Nanobody design against a secreted Streptomyces peptidase inhibitor

The site on this secreted peptidase inhibitor from Streptomyces posed a mixed chemical problem. An exposed strand edge offered backbone hydrogen bonds, neighbouring aromatic and aliphatic side chains offered a nonpolar surface, and a lysine and an aspartate stood close by. A binder had to cover the greasy part without leaving the polar groups short of partners. All structures and binding effects described here were computed, and none was measured.

Target sequence: MMWKRIFATSAATLTLLGGSMLATAAPAQADGTCPSNALCIWDSTSFGGLRILTRSTNTCFNMGKFDFGYIRSYDNNLSVNGYVHNYAGSGVWYQARTLPAGGFSSDIGVPGLGGLAEDWVCMGSADLSDFVY

Starting nanobody sequence: QVQLQESGGGLVQAGGSLRLSCTYSGQISSIDAIGWFRQAPGKERETVATIFLNLDVTQYADAVKGRFTISRDNAKDTVYLEMNSLKPEDTAVYYCASLLKGGTAAEYSNWGQGTQVTVSS

Structure prediction before any mutation:
């Protein structure tokens, strides 16, 4: 069972009930569209836009393989971290963001994250140098 | 050479379901991913969903998330697009195409002939 959030809804059923008189600021659903044991990334905030999904825990994938903007929201239901590597030019990548295991964000707030064809996402202990050199 | 063949299109009522198939053959080891695309009359072709054959990664367009599922059966050299809760705006010709190793998302190739999906209201 996914018990990652203290308050949320995904079915757009902001249930009035668990806390009915909680008309004030019921929490936005943080997770409900990404399957268990998957990492999901989206190119819009609030888990919107194009979605990339992976269940892999020890590999990397290249952002240039997808018609995808830059990463704006994520939900990591994997048991391992995700790592976003942005290209800095001249054969150099830097780790622009960690996507912690069990973590999520409706708005990552990192400009240009994963938006270049040379950018990569790695999961677990996968080493980017095995994919780019 | 890689060849792709679509099947499974047809006429369906709104709210209905269809499953499209994309069977690939030839130099299968050269294929990174298979994509489903669609083009409605007077519109640009758009990505619907993509799947890698040797990596568990998929992509979906916002318009189809929660309704469409892309999957693969490597034993049958086939990629499926399961389309549920169909709407009239899903009416289009659906194509599959391959992304070969070394290519980017702009370089899909080996396009199938297309299969018509018509969703009546």
């Amino acid at each position: 069972m996914m018990w990652k959030r203290i308050f949320a809804t995904s079915a757009a059923t902001l249930t009035l009930l668990g806390g009915s008189m909680l008309a004030t600021a019921a929490p936005a659903q943080a997770d409900g569209t990404c399957p268990s044991n998957a990492l999901c990334i989206w190119d819009s905030t609030s888990f919107g836009g194009l979605r990339i999904l992976t269940r892999s825990t020890n590999t990397c994938f290249n952002m240039g393989k997808f018609d995808f903007g830059y990463i704006r929201s994520y939900d990591n239901n994997l048991s391992v971290n995700g790592y976003v590597h942005n290209y800095a030019g001249s054969g150099v990548w830097y780790q622009a963001r960690t996507l912690p295991a069990g973590g999520f964000s409706s708005d990552i707030g990192v400009p240009g994250l994963g938006g270049l064809a040379e950018d990569w996402v790695c999961m677990g202990s996968a080493d980017l140098s095995d994919f780019v050199y | 050479q890689v060849q792709l063949q679509e099947s499974g299109g047809g006429l369906v009522q709104a709210g209905g379901s269809l499953r499209l198939s994309c069977t690939y053959s030839g130099q299968i080891s050269s294929i990174d991913a298979i994509g489903w695309f669609r083009q409605a009359p007077g519109k640009e072709r758009e990505t619907v969903a993509t799947i890698f054959l040797n990596l568990d990664v998929t992509q979906y367009a916002d318009a189809v998330k929660g309704r469409f599922t892309i999957s693969r059966d490597n034993a049958k050299d086939t990629v499926y697009l399961e389309m549920n809760s169909l709407k009239p705006e899903d009416t289009a010709v659906y194509y599959c195409a391959s992304l070969l190793k070394g290519g980017t998302a702009a370089e899909y190739s080996n396009w199938g002939q297309g299969t018509q999906v018509t969703v009546s209201s």

Residues are numbered sequentially along each chain, without an antibody numbering scheme. The starting nanobody laid CDR2 and the adjoining framework along the target strand from Arg51 to Thr54, while CDR1 and CDR3 approached the target's Lys65. Each round mutated the nanobody and compared the result with the parent, meaning the best design up to that point.

Round 1. Gln59→Asn shortened a CDR2 side chain that lay against the target's Ile52 and Phe66 and hydrogen-bonded to the backbone of its Asp67. Predicted affinity fell sharply, and the variant could not be placed reliably. Asparagine keeps the amide but is a methylene shorter, so it probably could not both cover the nonpolar surface and reach the backbone.

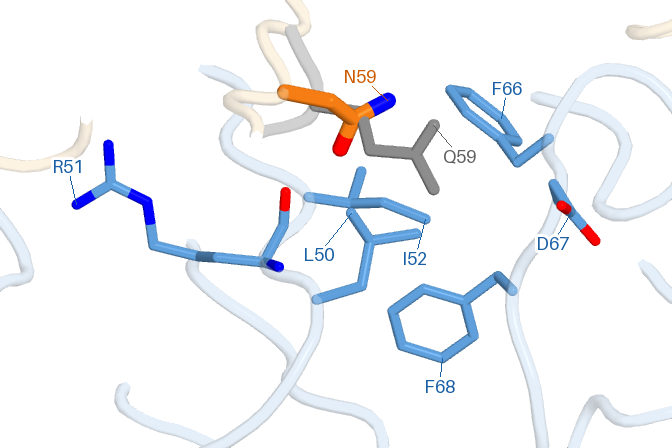
Gln59→Asn near target Ile52, Phe66 and Asp67, with the old side chain gray, the new one orange and the target's residues blue. Dashes in these pictures mark polar contacts in a single prediction; some don't hold up in repeat predictions, and the text doesn't count them.

Round 2. Ala105→Gln enlarged a CDR3 residue that shared a main-chain hydrogen bond with the target's Gly64 and touched its Phe66 and Asp67. The result was a large predicted loss, with no dependable binding geometry. Where backbones approach this closely, there may be room for little more than a methyl group.

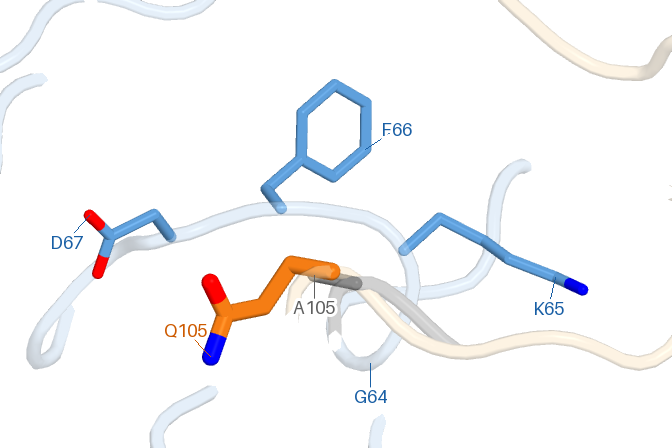
Ala105→Gln with target Gly64, Lys65, Phe66 and Asp67.

Round 3. Gly103→Ser added a side chain to a CDR3 residue whose backbone hydrogen-bonded to the target's Lys65. Predicted affinity rose, and this variant became the parent. Serine kept the same bond and added no contact, so any benefit was probably indirect. Replacing glycine narrows the shapes a loop can adopt, which can lower the cost of binding.

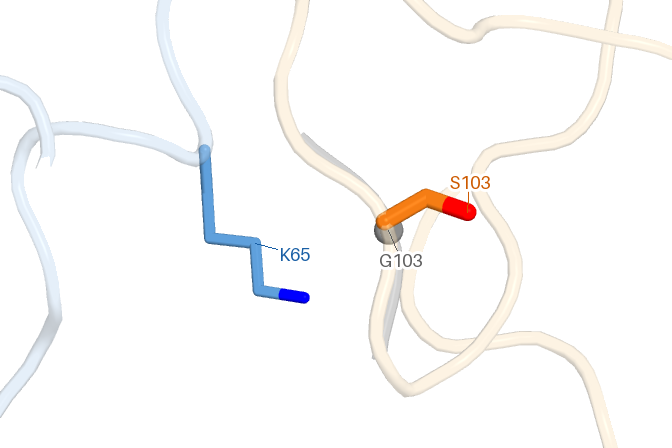
Gly103→Ser beside target Lys65.

Round 4. Ser103→Val put a branched, nonpolar group at the same position, where serine's backbone bonded to the target's Lys65. Predicted affinity was lower, and serine stayed. The hydrogen bond survived, so the contacts did not explain the difference. Valine's branching next to the backbone may have suited the loop poorly, or its nonpolar surface may have been left in water.

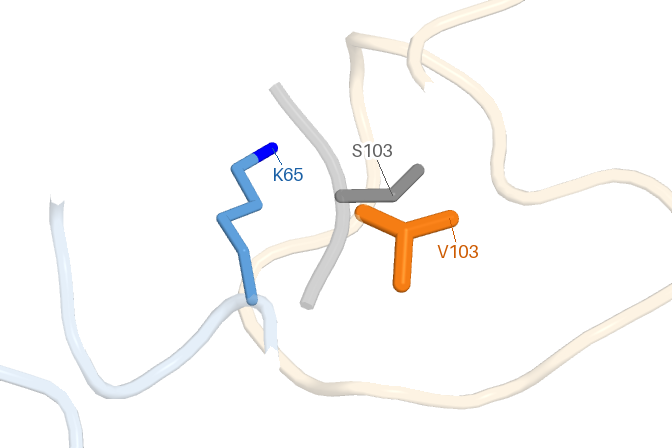
Ser103→Val beside target Lys65.

Round 5. Leu99→Asn made a polar residue of the CDR3 leucine that rested against the target's Lys65. Predicted affinity dropped steeply, and the complex was too uncertain for its contacts to be read. Lysine carries a hydrocarbon stem beneath its charge, and leucine likely covered that stem in a way that an amide could not.

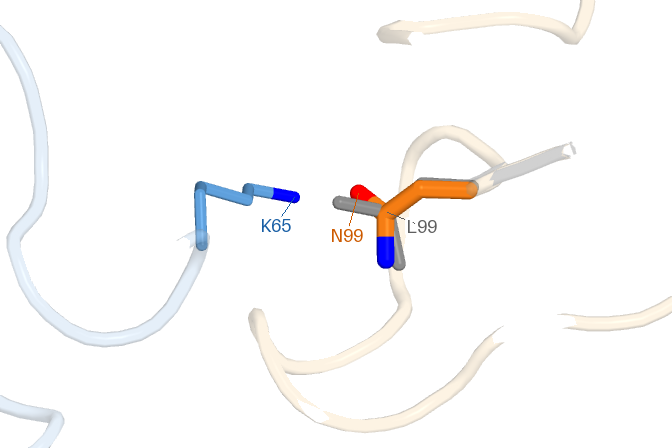
Leu99→Asn near target Lys65, with the variant overlaid on the parent's pose.

Round 6. Phe52→Ser removed a CDR2 ring that contacted the target's Lys65 and Phe66. Predicted affinity was far lower. Serine made no lasting contact with the target, and the nanobody's Leu55 moved from target Thr59 to target Phe61. The ring had probably filled the space beside the lysine stem and the target's own ring, and may also have held CDR2 in position.

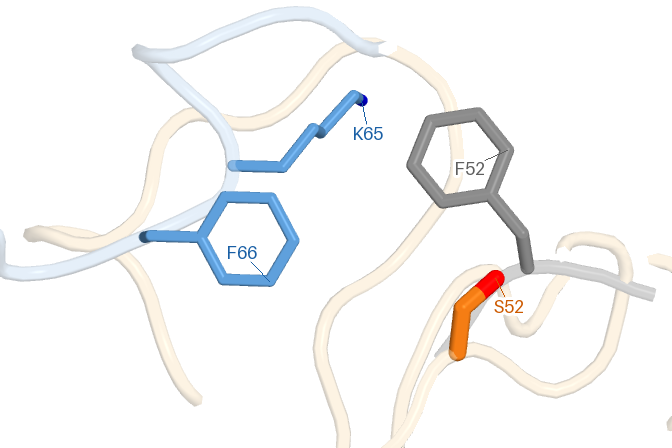
Phe52→Ser with target Lys65 and Phe66.

Round 7. Asp56→Ser altered a CDR2 residue that used its backbone to hydrogen-bond to the target's Thr54. A large predicted loss followed, and no trustworthy pose emerged. Serine could in principle make the same backbone bond, so that contact did not account for the result. The carboxylate may have shaped the CDR2 turn or benefited from the target's nearby Arg55.

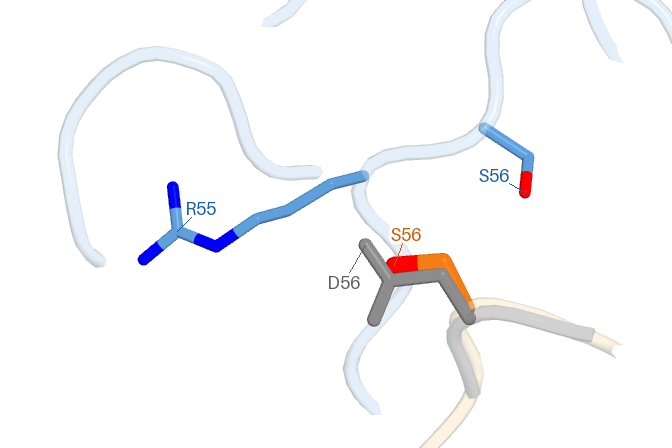
Asp56→Ser near target Arg55 and Ser56.

Round 8. Lys101→Pro replaced a CDR3 residue that only grazed the target's Lys65. Predicted affinity fell a long way, leaving the binding mode unresolved. So faint a contact was unlikely to be the cause. Proline restricts the backbone and lacks an amide hydrogen, and it may have distorted the loop that presented the nanobody's Leu99, Ser103 and Ala105.

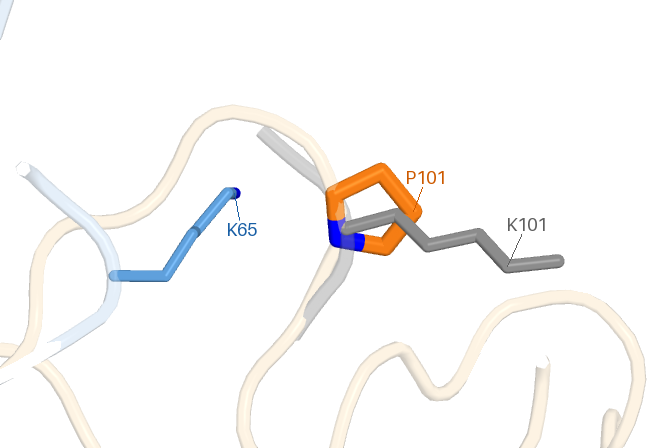
Lys101→Pro near target Lys65.

Round 9. Val57→Tyr placed a large aromatic group where the CDR2 valine nestled against the target's Phe61 and Phe66. Predicted affinity was much lower, and the model settled on no credible arrangement. Although aromatic rings often pair well, valine probably filled this space already, and tyrosine may have pushed CDR2 off the target strand.

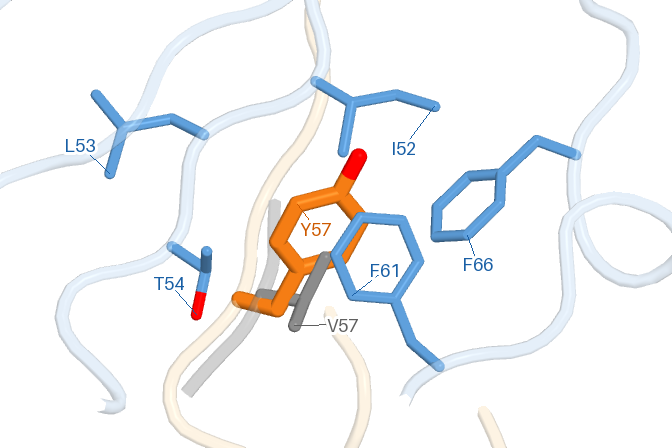
Val57→Tyr overlaid on the parent's pose, among target Ile52, Leu53, Thr54, Phe61 and Phe66.

Round 10. Leu99→Gly stripped away the side chain that leaned on the target's Lys65. The predicted loss was large, and the variant's placement was unreliable. Glycine and asparagine had both given up leucine's nonpolar bulk, which suggested that covering the lysine stem mattered. Glycine may have loosened CDR3 as well.

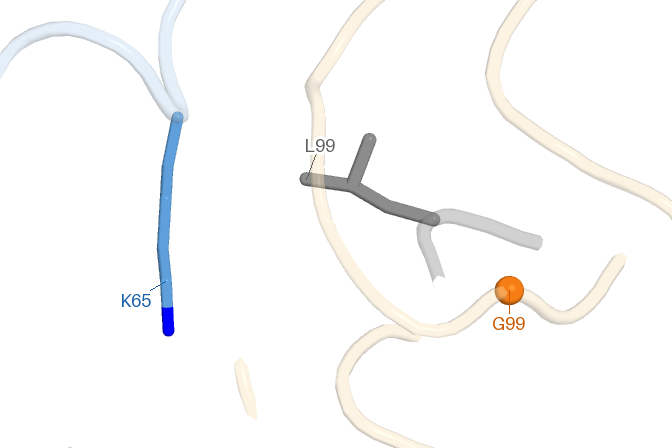
Leu99→Gly near target Lys65.

Round 11. Lys101→Ala trimmed to a methyl group the side chain that brushed the target's Lys65. Predicted affinity fell, though less than with proline. Alanine had no persistent contact with the target. Lysine may have contributed through its slight touch or by supporting the loop, but the contacts gave little to go on.

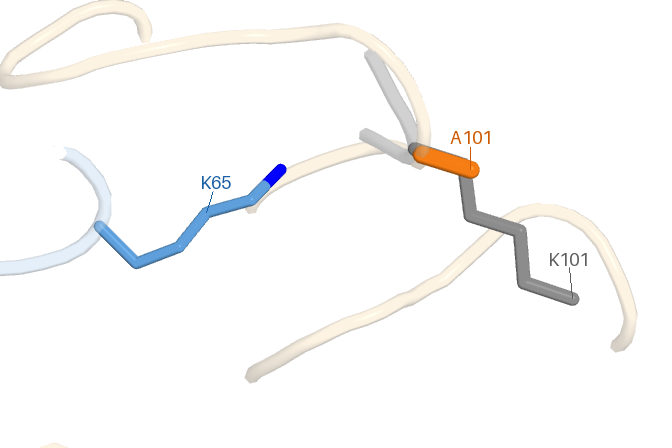
Lys101→Ala near target Lys65.

Round 12. Phe52→Tyr added a hydroxyl to the ring that sat against the target's Lys65 and Phe66. Predicted affinity fell heavily, and no well-defined complex was found. The hydroxyl may have clashed or been buried without a partner. Taken with the serine variant, this pointed to a snug nonpolar space that matched phenylalanine closely.

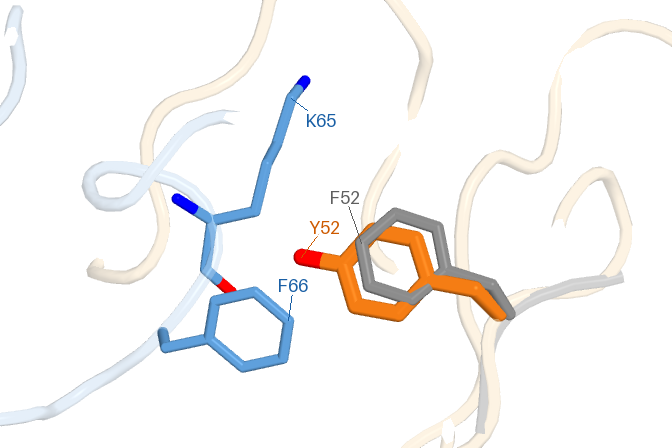
Phe52→Tyr overlaid on the parent's pose, with target Lys65 and Phe66.

Round 13. Lys101→Arg kept the positive charge on the residue at the fringe of the target's Lys65. Predicted affinity was lower than the parent's. Arginine made the same marginal contact, so neither contacts nor charge alone explained why lysine was preferred. Its slim, flexible chain may have suited the loop better than proline, alanine or a broad guanidinium group.

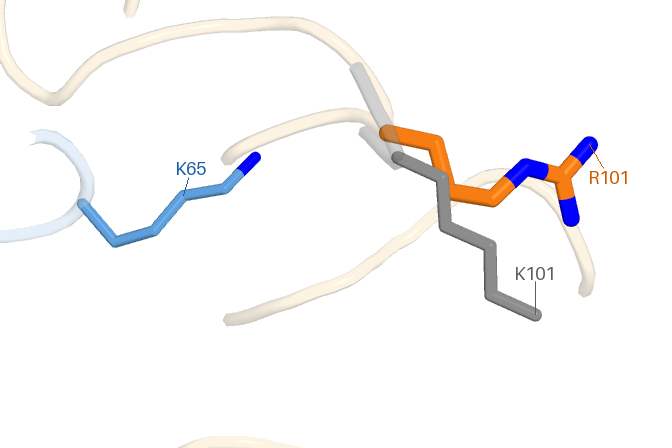
Lys101→Arg near target Lys65.

Round 14. Thr58→Met lengthened a CDR2 residue whose backbone was hydrogen-bonded to the backbone of the target's Leu53. Predicted affinity rose sharply, and the variant, which still carried Ser103, became the parent. Methionine preserved the bond and also laid its side chain against Leu53, while the nanobody's Asp56 gained a hydrogen bond to the backbone of target Arg55. The flexible nonpolar chain probably reached surface that threonine could not, and may have seated the neighbouring turn more closely.

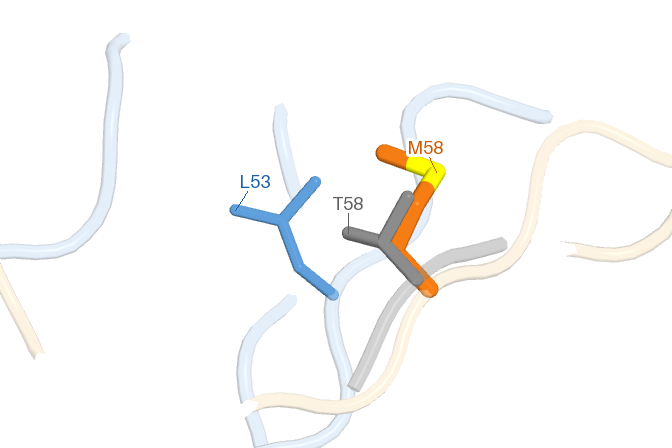
Thr58→Met beside target Leu53.

Round 15. Tyr108→Phe took the hydroxyl from a CDR3 residue that had no sustained contact with the target. The outcome was a predicted loss. Phenylalanine also stayed clear of the target, but the loop shifted. The nanobody's Ala105 lost its backbone bond to target Gly64 and its contacts with target Lys65 and Phe66, while its neighbour Ala106 took up the Gly64 bond and touched Phe66 and Asp67. The hydroxyl therefore seemed to help hold CDR3 in register from outside the interface.

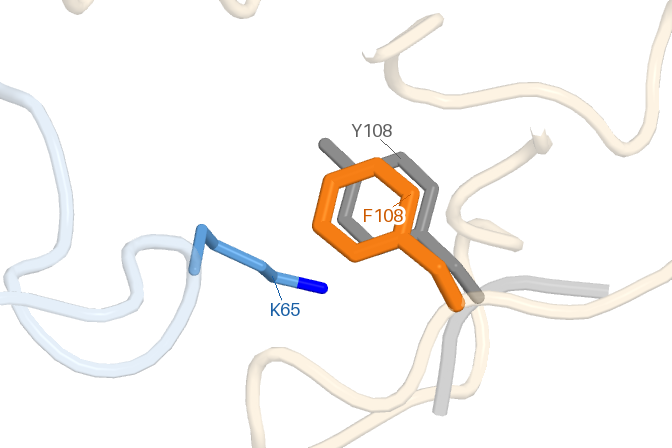
Tyr108→Phe shown with target Lys65.

Round 16. Leu55→Ile moved the branch point of a CDR2 side chain that lay against the target's Thr59. Predicted affinity was essentially unchanged, and the parent was kept. Isoleucine made only glancing contact with target Thr59, Cys60 and Phe61. Trading a firmer contact for diffuse ones apparently balanced out, as might be expected at the rim of an interface.

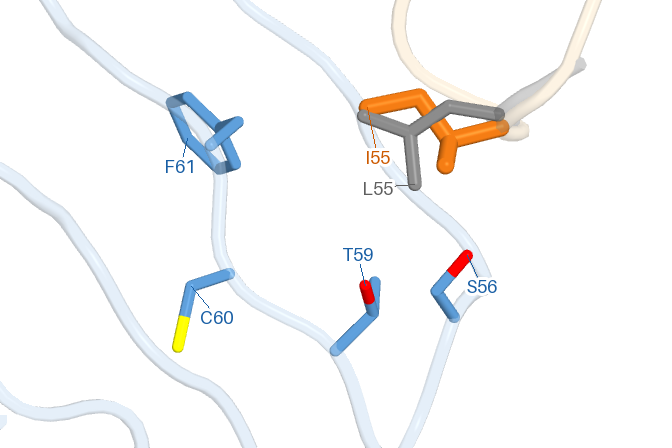
Leu55→Ile with target Ser56, Thr59, Cys60 and Phe61.

Round 17. Ser103→Lys introduced a long, charged side chain at the CDR3 residue whose backbone bonded to the target's Lys65. There was a predicted gain, and the mutation was kept. The backbone bond remained and no new contact appeared, leaving the cause open. Serine and lysine are both polar, more constrained than glycine and free of valine's branching, so loop shape and exposure to water offered a plausible explanation for the series.

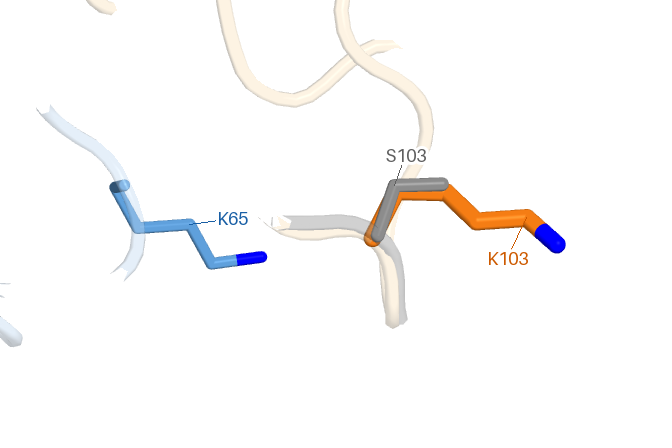
Ser103→Lys beside target Lys65.

The best design overall was the start with Thr58→Met/Gly103→Lys, the latter reached by way of serine. Its predicted affinity was far higher than that of the starting nanobody, and its interface was modelled with confidence.

Final nanobody sequence: QVQLQESGGGLVQAGGSLRLSCTYSGQISSIDAIGWFRQAPGKERETVATIFLNLDVMQYADAVKGRFTISRDNAKDTVYLEMNSLKPEDTAVYYCASLLKGKTAAEYSNWGQGTQVTVSS

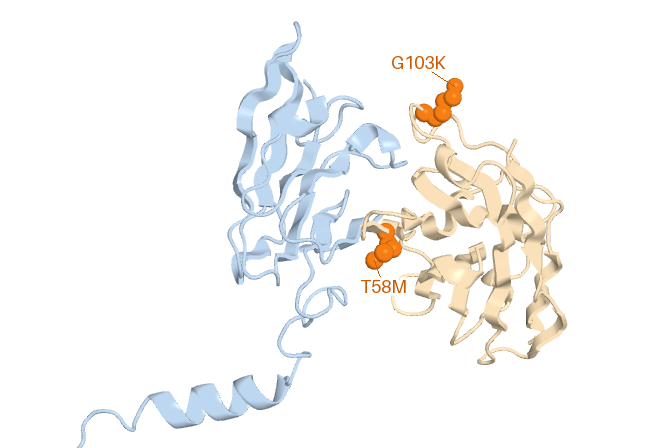
The whole final complex, with the target pale blue, the nanobody pale orange and the side chains that differ from the start as orange spheres.

The predictions favored a binder that paired with the target's strand edge and covered the nonpolar surface beside it. The nanobody's Met58 and Tyr60 bonded backbone to backbone with target Leu53 and Arg51, and a long, flexible nonpolar side chain at position 58 gave the largest predicted gain. Aspartate was preferred to serine at nanobody position 56, next to target Thr54 and Arg55. Around target Phe66, the preferred nanobody residues were closely sized: an unsubstituted ring at 52, a compact valine at 57, a full-length glutamine at 59 and a small alanine at 105.

The target's Lys65 was best met with both nonpolar and polar partners. The nanobody's Leu99 and Phe52 lay against it, the backbone of residue 103 hydrogen-bonded to it, and Asp32, which was never varied, formed a salt bridge with it. In CDR3 the predictions also favored lysine at 101, a polar residue without β-branching at 103, and tyrosine at 108, whereas CDR2 position 55 accepted leucine or isoleucine. They argued against added bulk at nanobody positions 57 and 105, smaller or more polar residues at 52 and 99, a shorter amide at 59, and proline at 101.